The target is a DUF3261 domain-containing protein from Paraglaciecola.

Target sequence: MSPNSFNFGLLVITLCLLSCNTLKLQSNQVKLSEQASYFIQAVPDELVGHTSLQKLQVAEQDNQHEFLLQTELAEDSIQMVGFSLSGIELFQLTWRQNDEVVVSKSIAMSDIPAQQLLAYYQLCNWPLVDIKNGLIGIDVLLSNGHSAKREFFESGSLSFSVTQNKHITQLIHHLDNYQITIETLD

Starting minibinder sequence: GKKVEDLTPDEFVETLLEARRKRRERAASGDDPEARRAKADLRPNENGESKAMQVLREIVEEIIAAM

The two are predicted to dock like this:
């Protein structure tokens, strides 16, 4: 009736196909809330070649976490590496313009996943028109009367805001009650 | 020479920035003065890491080893 060698051959082929599929599961869509998301945008030409070393302070309820973030912007890729302030590598993130975000060596340092840090990096630093192209379910406006302040609204309610002043960027998440203070060190 | 058993977070950051500055100064005085310019190739190599990131990782490892 059925030869066993035929079934083993199909099993091996099936396992190989499953392995190939796992390399394509990550997307460039990052959820910001239940109804809002952001699609990671290409590196704008004016930012290609930029590098930064930043100290991030994340204040969540009664907890505070600090770490270093190195970011490197290339024509068709972004690389990020997080270090603790004692030099322990926390994560490595690579994004290639083919819509894949790859995160490795992830050690939890806060409730904010590395993909969301990439999204916030762009929401803070990309031109407004570029980030608007990636926002879904949330709108961004410049604040009245103050330079370099971006306010993000979900259904008319202020969700979070970003203020930039020279070497300090502060993201205040009004809806979820946390903040990220970003100090550029170089 | 940094035989420091416990660096505070601020001391670690200061040590890292100083080590980076010294490496940039040595590179600028060498045969390739453009080595650390902003237009350097930041794309990952075949091992998944750019040259600039490798240098940063080496500095961090050196600081940790001195602790």
């Amino acid at each position: 009736m059925s030869p066993n060698s035929f079934n083993f051959g199909l099993l091996v082929i099936t396992l190989c196909l499953l392995s190939c599929n796992t390399l394509k599961l990550q997307s460039n869509q990052v959820k910001l809330s239940e109804q809002a998301s952001y699609f990671i945008q290409a590196v704008p030409d004016e930012l290609v070649g930029h590098t930064s070393l930043q100290k991030l302070q994340v204040a969540e309820q009664d907890n505070q976490h600090e770490f270093l973030l190195q970011t490197e912007l290339a024509e068709d890729s972004i690389q990020m590496v997080g270090f603790s302030l004692s030099g322990i590598e926390l994560f490595q993130l690579t994004w290639r313009q083919n819509d894949e975000v790859v995160v490795s060596k992830s050690i939890a340092m806060s409730d904010i996943p590395a993909q969301q840090l990439l999204a916030y990096y762009q929401l803070c630093n990309w031109p407004l028109v570029d980030i608007k192209n990636g926002l879904i379910g949330i709108d961004v406006l410049l604040s009245n009367g103050h330079s370099a302040k971006r306010e993000f609204f979900e259904s008319g309610s202020l969700s979070f805001s970003v203020t930039q002043n020279k070497h300090i960027t502060q993201l205040i998440h009004h809806l979820d009650n946390y903040q990220i203070t970003i100090e550029t060190l170089d | 020479g940094k035989k420091v058993e416990d660096l505070t977070p601020d001391e670690f950051v200061e040590t890292l920035l100083e080590a980076r500055r010294k490496r940039r100064e040595r590179a600028a005085s060498g045969d390739d003065p453009e080595a650390r310019r902003a237009k350097a190739d930041l794309r990952p190599n075949e091992n998944g890491e750019s040259k600039a990131m490798q240098v940063l990782r080496e500095i961090v490892e050196e600081i940790i080893a001195a602790m």

All structures and binding outcomes here are computed predictions, with nothing measured experimentally.

## Design 1: V13->K and E49->L

For binder edits V13->K and E49->L, the prediction flags a large loss of affinity against the starting design, which remains our reference. V13, on helix 1, grazes the target's L68, L85 and L185, while loop residue E49 brushes target Q79. The variant cannot be placed with confidence. A lysine charge among leucines is a plausible problem, but the two edits cannot be separated.

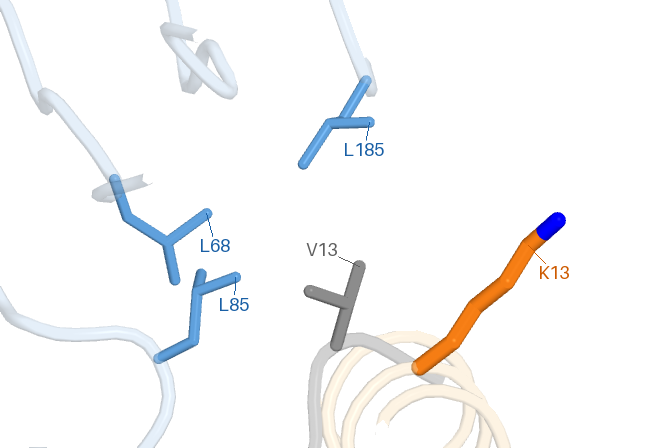
V13->K overlaid on the earlier pose, with the old side chain gray, the new one orange, and target L68, L85 and L185 blue. Throughout, dashed lines are the polar contacts of just the one model drawn; only those that persist from model to model count as bonds in the text.

## Design 2: E49->A and V60->Y

Together, E49->A and V60->Y are predicted to weaken binding greatly. Binder E49 has little contact to lose, but V60, on helix 3, rests against target F83 and G87. Tyrosine may be too bulky there, although paired edits and an uncertain pose leave that a guess.

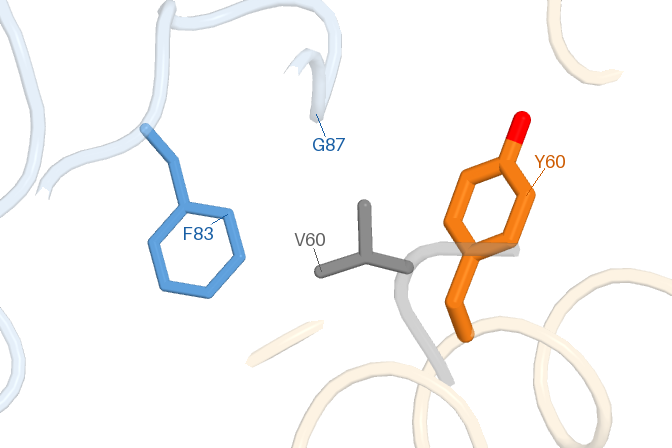
V60->Y beside target F83 and G87.

## Design 3: L56->S

After L56->S, the binder is expected to hold the target more loosely than the reference does. L56, on helix 3, lies against target Q70 and F83. The serine variant finds no reliable pose, perhaps because a small polar group cannot replace leucine's nonpolar packing.

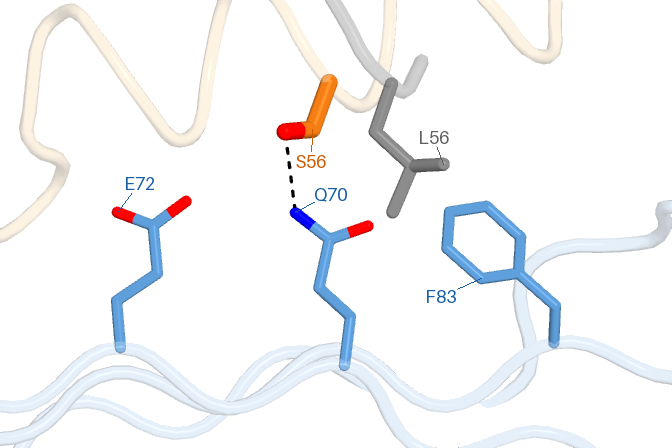
L56->S with target Q70, E72 and F83.

## Design 4: R23->L and D31->G

R23->L in binder helix 1, with D31->G in a loop, greatly strengthens predicted binding, and this design becomes the reference. Neither position keeps a steady contact with the target, before or after.

The differences appear elsewhere. Binder F12 trades target L85 for F83, binder L17 picks up target L53 and D186, and binder M53 loses target Q70 and E72. The edits may alter how the binder's helices settle, but the contacts establish neither the mechanism nor which edit matters.

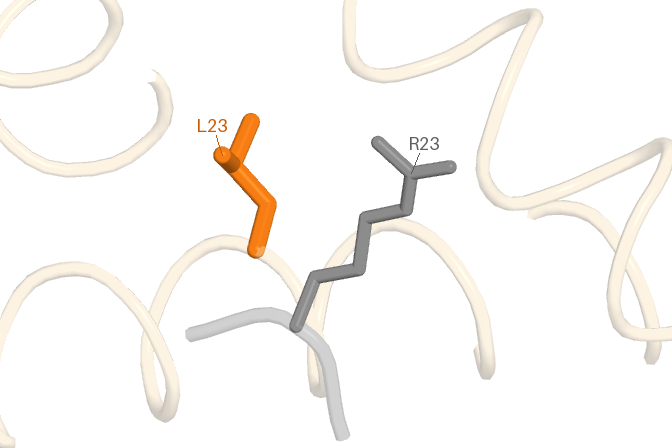
R23->L, with the old binder overlaid on the new pose and no target residue near enough to draw.

## Design 5: R20->L and P44->Y

With R20->L and P44->Y, the modelled interface is much less stable. In the reference, R20 on helix 1 hydrogen-bonds to target T51 and Q70, packs against S52, L53 and D186, and forms a salt bridge with D186. Leucine offers only packing, against target L53 and Q70.

Binder loop residue P44 sits on target S77 and T94, whereas tyrosine just skims T94. Binder L42 also loses target G49, T51 and E72, though binder R24 gains a hydrogen bond to T51. Losing the arginine's polar network looks costly, but either edit could be responsible.

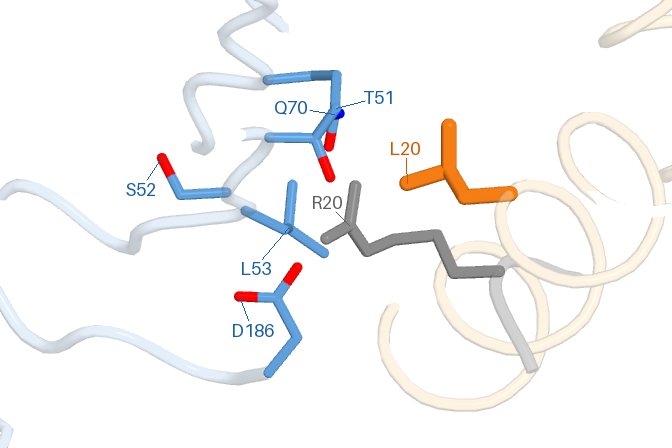
R20->L among target T51, S52, L53, Q70 and D186.

## Design 6: M53->R and R57->Y

For M53->R and R57->Y, both on helix 3, the calculation points to a large drop in affinity. Binder M53 lies on target V81 and F83; arginine keeps V81 but leaves F83 to pack against and hydrogen-bond with Q92. Binder R57 forms a salt bridge with target E89, which tyrosine replaces with a hydrogen bond while leaning on F83.

Backbone hydrogen bonds from binder G48 to target T94 and binder S50 to target Q79 also disappear. The new contacts apparently do not repay these losses.

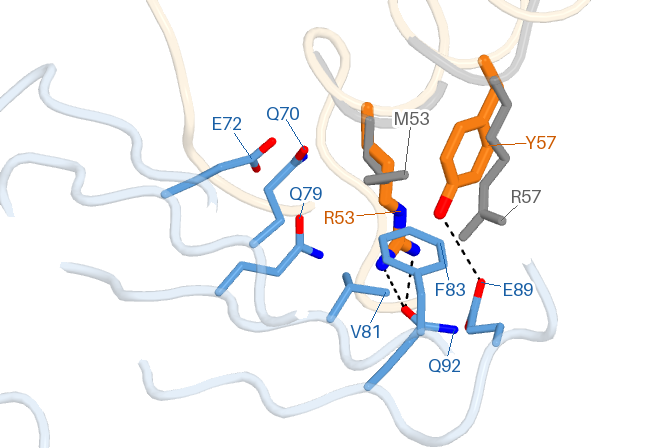
M53->R and R57->Y with target residues including V81, F83, E89 and Q92.

## Design 7: F12->Y and R43->E

F12->Y with R43->E sharply weakens computed binding. F12, on helix 1, nestles against target L68, F83 and G87, and tyrosine adds L85 and S86. Loop residue R43 lightly touches target A74 and S77, while glutamate makes no lasting contact.

The pose shifts, however, and binder R20 loses its hydrogen bond to target T51 and its packing against S52 and D186. Broader contact at one position can evidently accompany a poorer fit overall, though which edit moves the binder is unresolved.

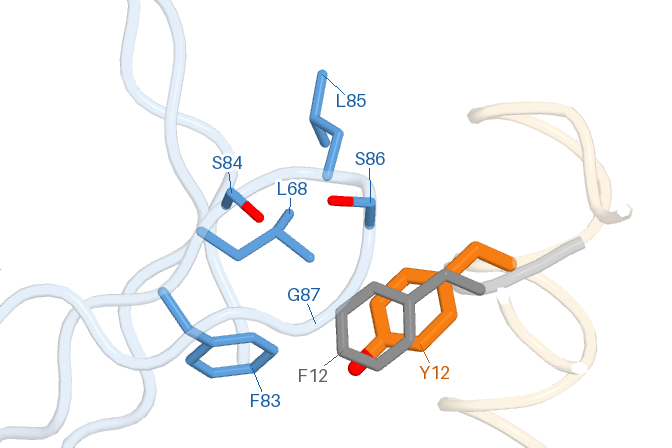
F12->Y against target L68 and F83 through G87.

## Design 8: F12->L and R57->F

After F12->L and R57->F, the binder's predicted grip is far looser than the reference's, with no dependable pose. Leucine removes the ring that meets target L68, F83 and G87, and phenylalanine removes the charge that pairs with target E89. Either loss, or both, could account for this.

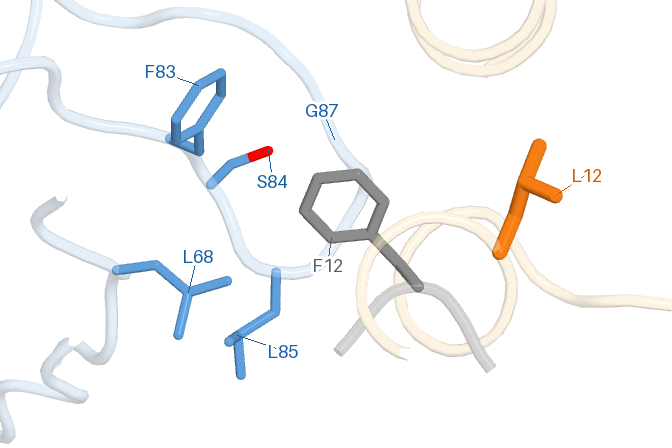
F12->L overlaid on the earlier pose, near target L68, F83, S84, L85 and G87.

## Design 9: R20->T and G48->Q

R20->T in the binder's first helix, with G48->Q in its loop, is expected to weaken binding severely. No convincing pose emerges. Threonine is uncharged and probably too short to link target T51, Q70 and D186 as arginine does. Binder G48 makes backbone hydrogen bonds to target Q79, Q92 and T94, possibly using a conformation that favors glycine. Neither edit is isolated here.

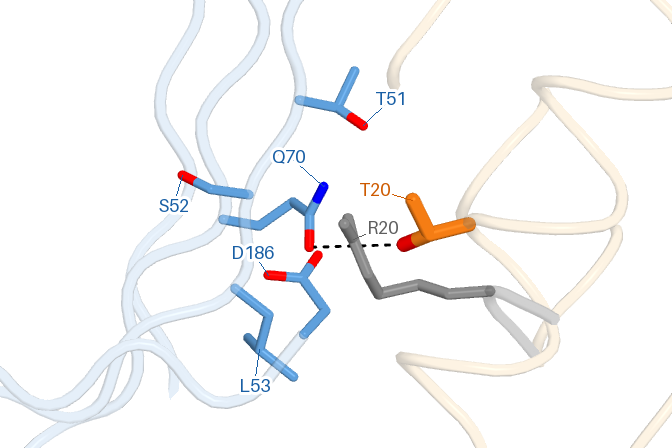
R20->T with target T51, S52, L53, Q70 and D186.

## Design 10: M67->Q

The interface after M67->Q is predicted to be more stable, so this edit joins R23->L and D31->G in the new reference. Neither methionine nor glutamine at the binder's C-terminus touches the target consistently.

Elsewhere, binder K39 gains packing against target G49 and binder R43 gains a salt bridge with target D76, while binder G48 loses its backbone hydrogen bond to target Q79. How a terminal edit would cause this is unclear.

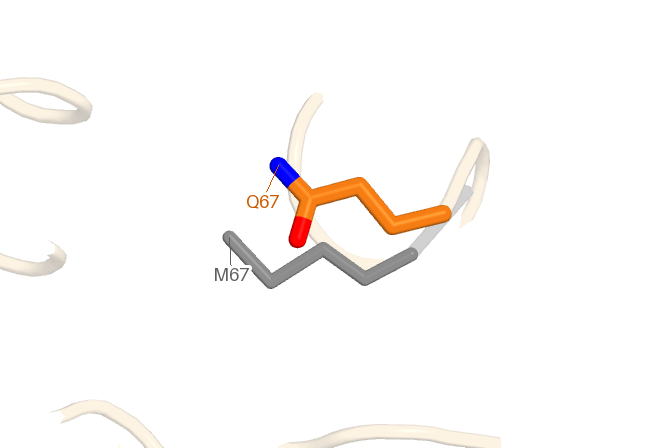
M67->Q, with no target residue close enough to show.

## Design 11: F12->Y and R20->E

For F12->Y with R20->E, the prediction signals a large affinity loss, and the binder's placement becomes uncertain. Glutamate puts a negative charge where arginine paired with target D186, so repulsion is a reasonable suspicion. Tyrosine may also contribute, since it adds a hydroxyl to a ring seated against target L68, F83, S86 and G87.

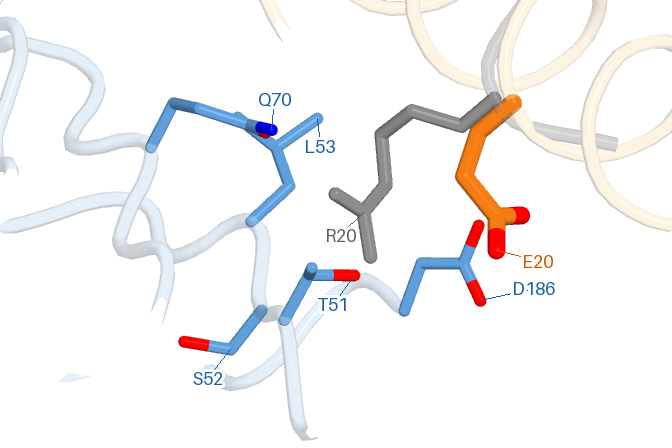
R20->E overlaid on the earlier pose, with target T51, S52, L53, Q70 and D186.

## Design 12: L56->E

L56->E greatly weakens modelled binding and leaves no trustworthy pose. In this reference, binder L56 only grazes target Q70, so lost contact explains little. Taken with the serine result, this suggests a need for a nonpolar side chain, perhaps to support the binder's own packing.

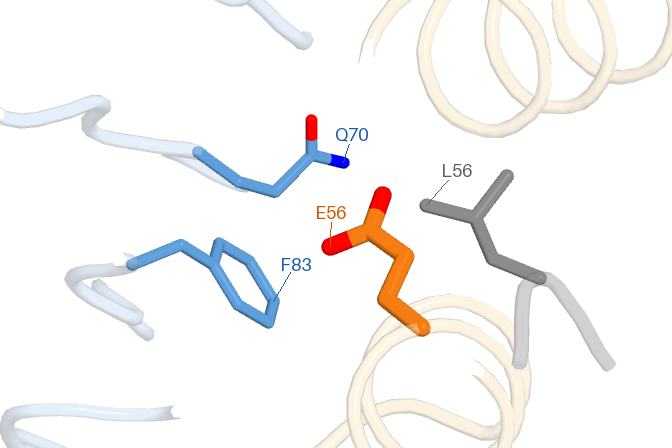
L56->E overlaid on the earlier pose, beside target Q70 and F83.

## Design 13: P44->Y

After P44->Y alone, the binder is predicted to hold on far more loosely than the reference does. Tyrosine keeps proline's contact with target T94 but loses S77. The pose shifts, taking binder K39 off target G49 and binder L42 off target G49 and T51.

The compact, rigid proline probably helps seat this loop and the adjoining helix 2. This edit could therefore have been enough to cause the loss in design 5.

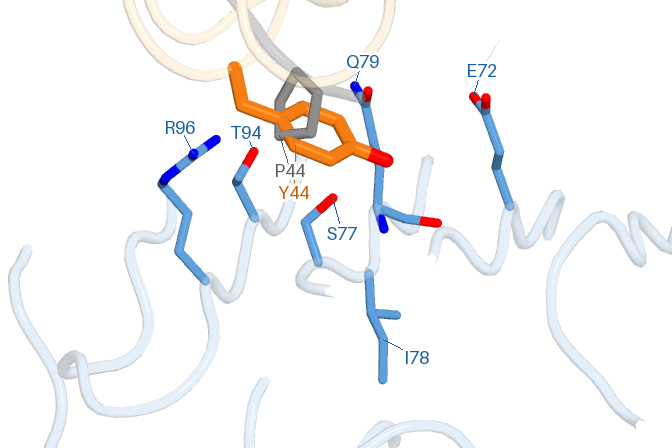
P44->Y with target residues including S77, Q79, T94 and R96.

## Design 14: P44->Y and G48->N

P44->Y and G48->N, in the same binder loop, weaken predicted binding by a wide margin, with no well-defined pose. Asparagine might disturb the glycine's backbone hydrogen bonds to target Q92 and T94. Because P44->Y is costly alone, we can only say that G48->N does not rescue it.

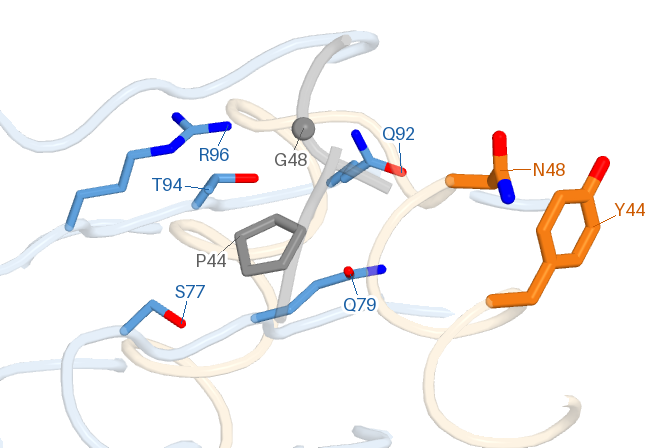
G48->N and P44->Y overlaid on the earlier pose, with target S77, Q79, Q92, T94 and R96.

## Design 15: L17->Y

With L17->Y, the computed interface is much less stable. L17, on helix 1, fits against target L53, L185 and D186. The larger ring may crowd that site, though there is no reliable pose to confirm it.

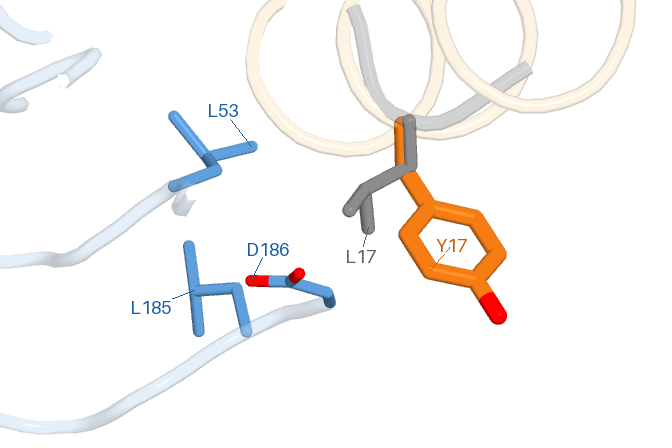
L17->Y beside target L53, L185 and D186.

## The final design and what the target wants

Design 10 is the best overall, carrying R23->L, D31->G and M67->Q. Its interface is confidently modelled, and its predicted binding is far better than the starting design's.

Final sequence: GKKVEDLTPDEFVETLLEARRKLRERAASGGDPEARRAKADLRPNENGESKAMQVLREIVEEIIAAQ

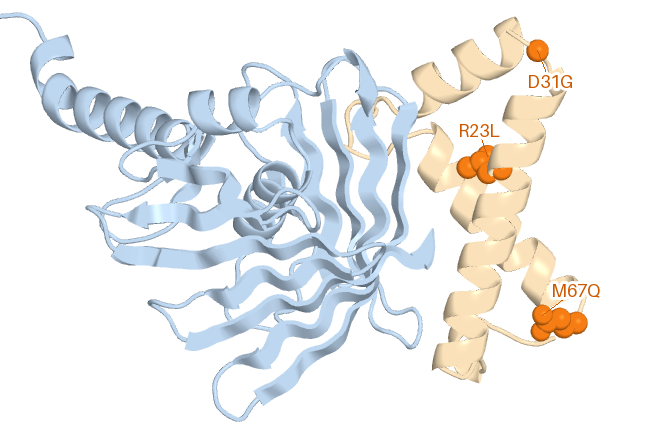
The final complex, with the target pale blue, the binder pale orange, and side chains that differ from the start as orange spheres.

The predictions favor a nonpolar face on binder helix 1: P9 on target L85, F12 on target L68 and F83, V13 on target L68, and L16 and L17 around target L53. Beside it, the binder's long, positive R20 links target T51, Q70 and D186, with binder R24 also pairing with D186.

Further along the binder, they favor L42 against the target's strands and a loop with compact P44, backbone-bonding G48 and a small polar S50 reaching target E72 and Q79. Positive binder residues R43 and R57 meet target D76 and E89, respectively, and binder M53 supplies a nonpolar cover for target V81 and F83.

Single edits argue against tyrosine at binder positions 17 and 44, and against serine or glutamate at 56. The case for keeping F12, R20, G48, M53 and R57 is less direct, resting on contacts and paired edits. Overall, the predictions favor preserving this contact surface and exploring positions away from it, where the retained edits all lie.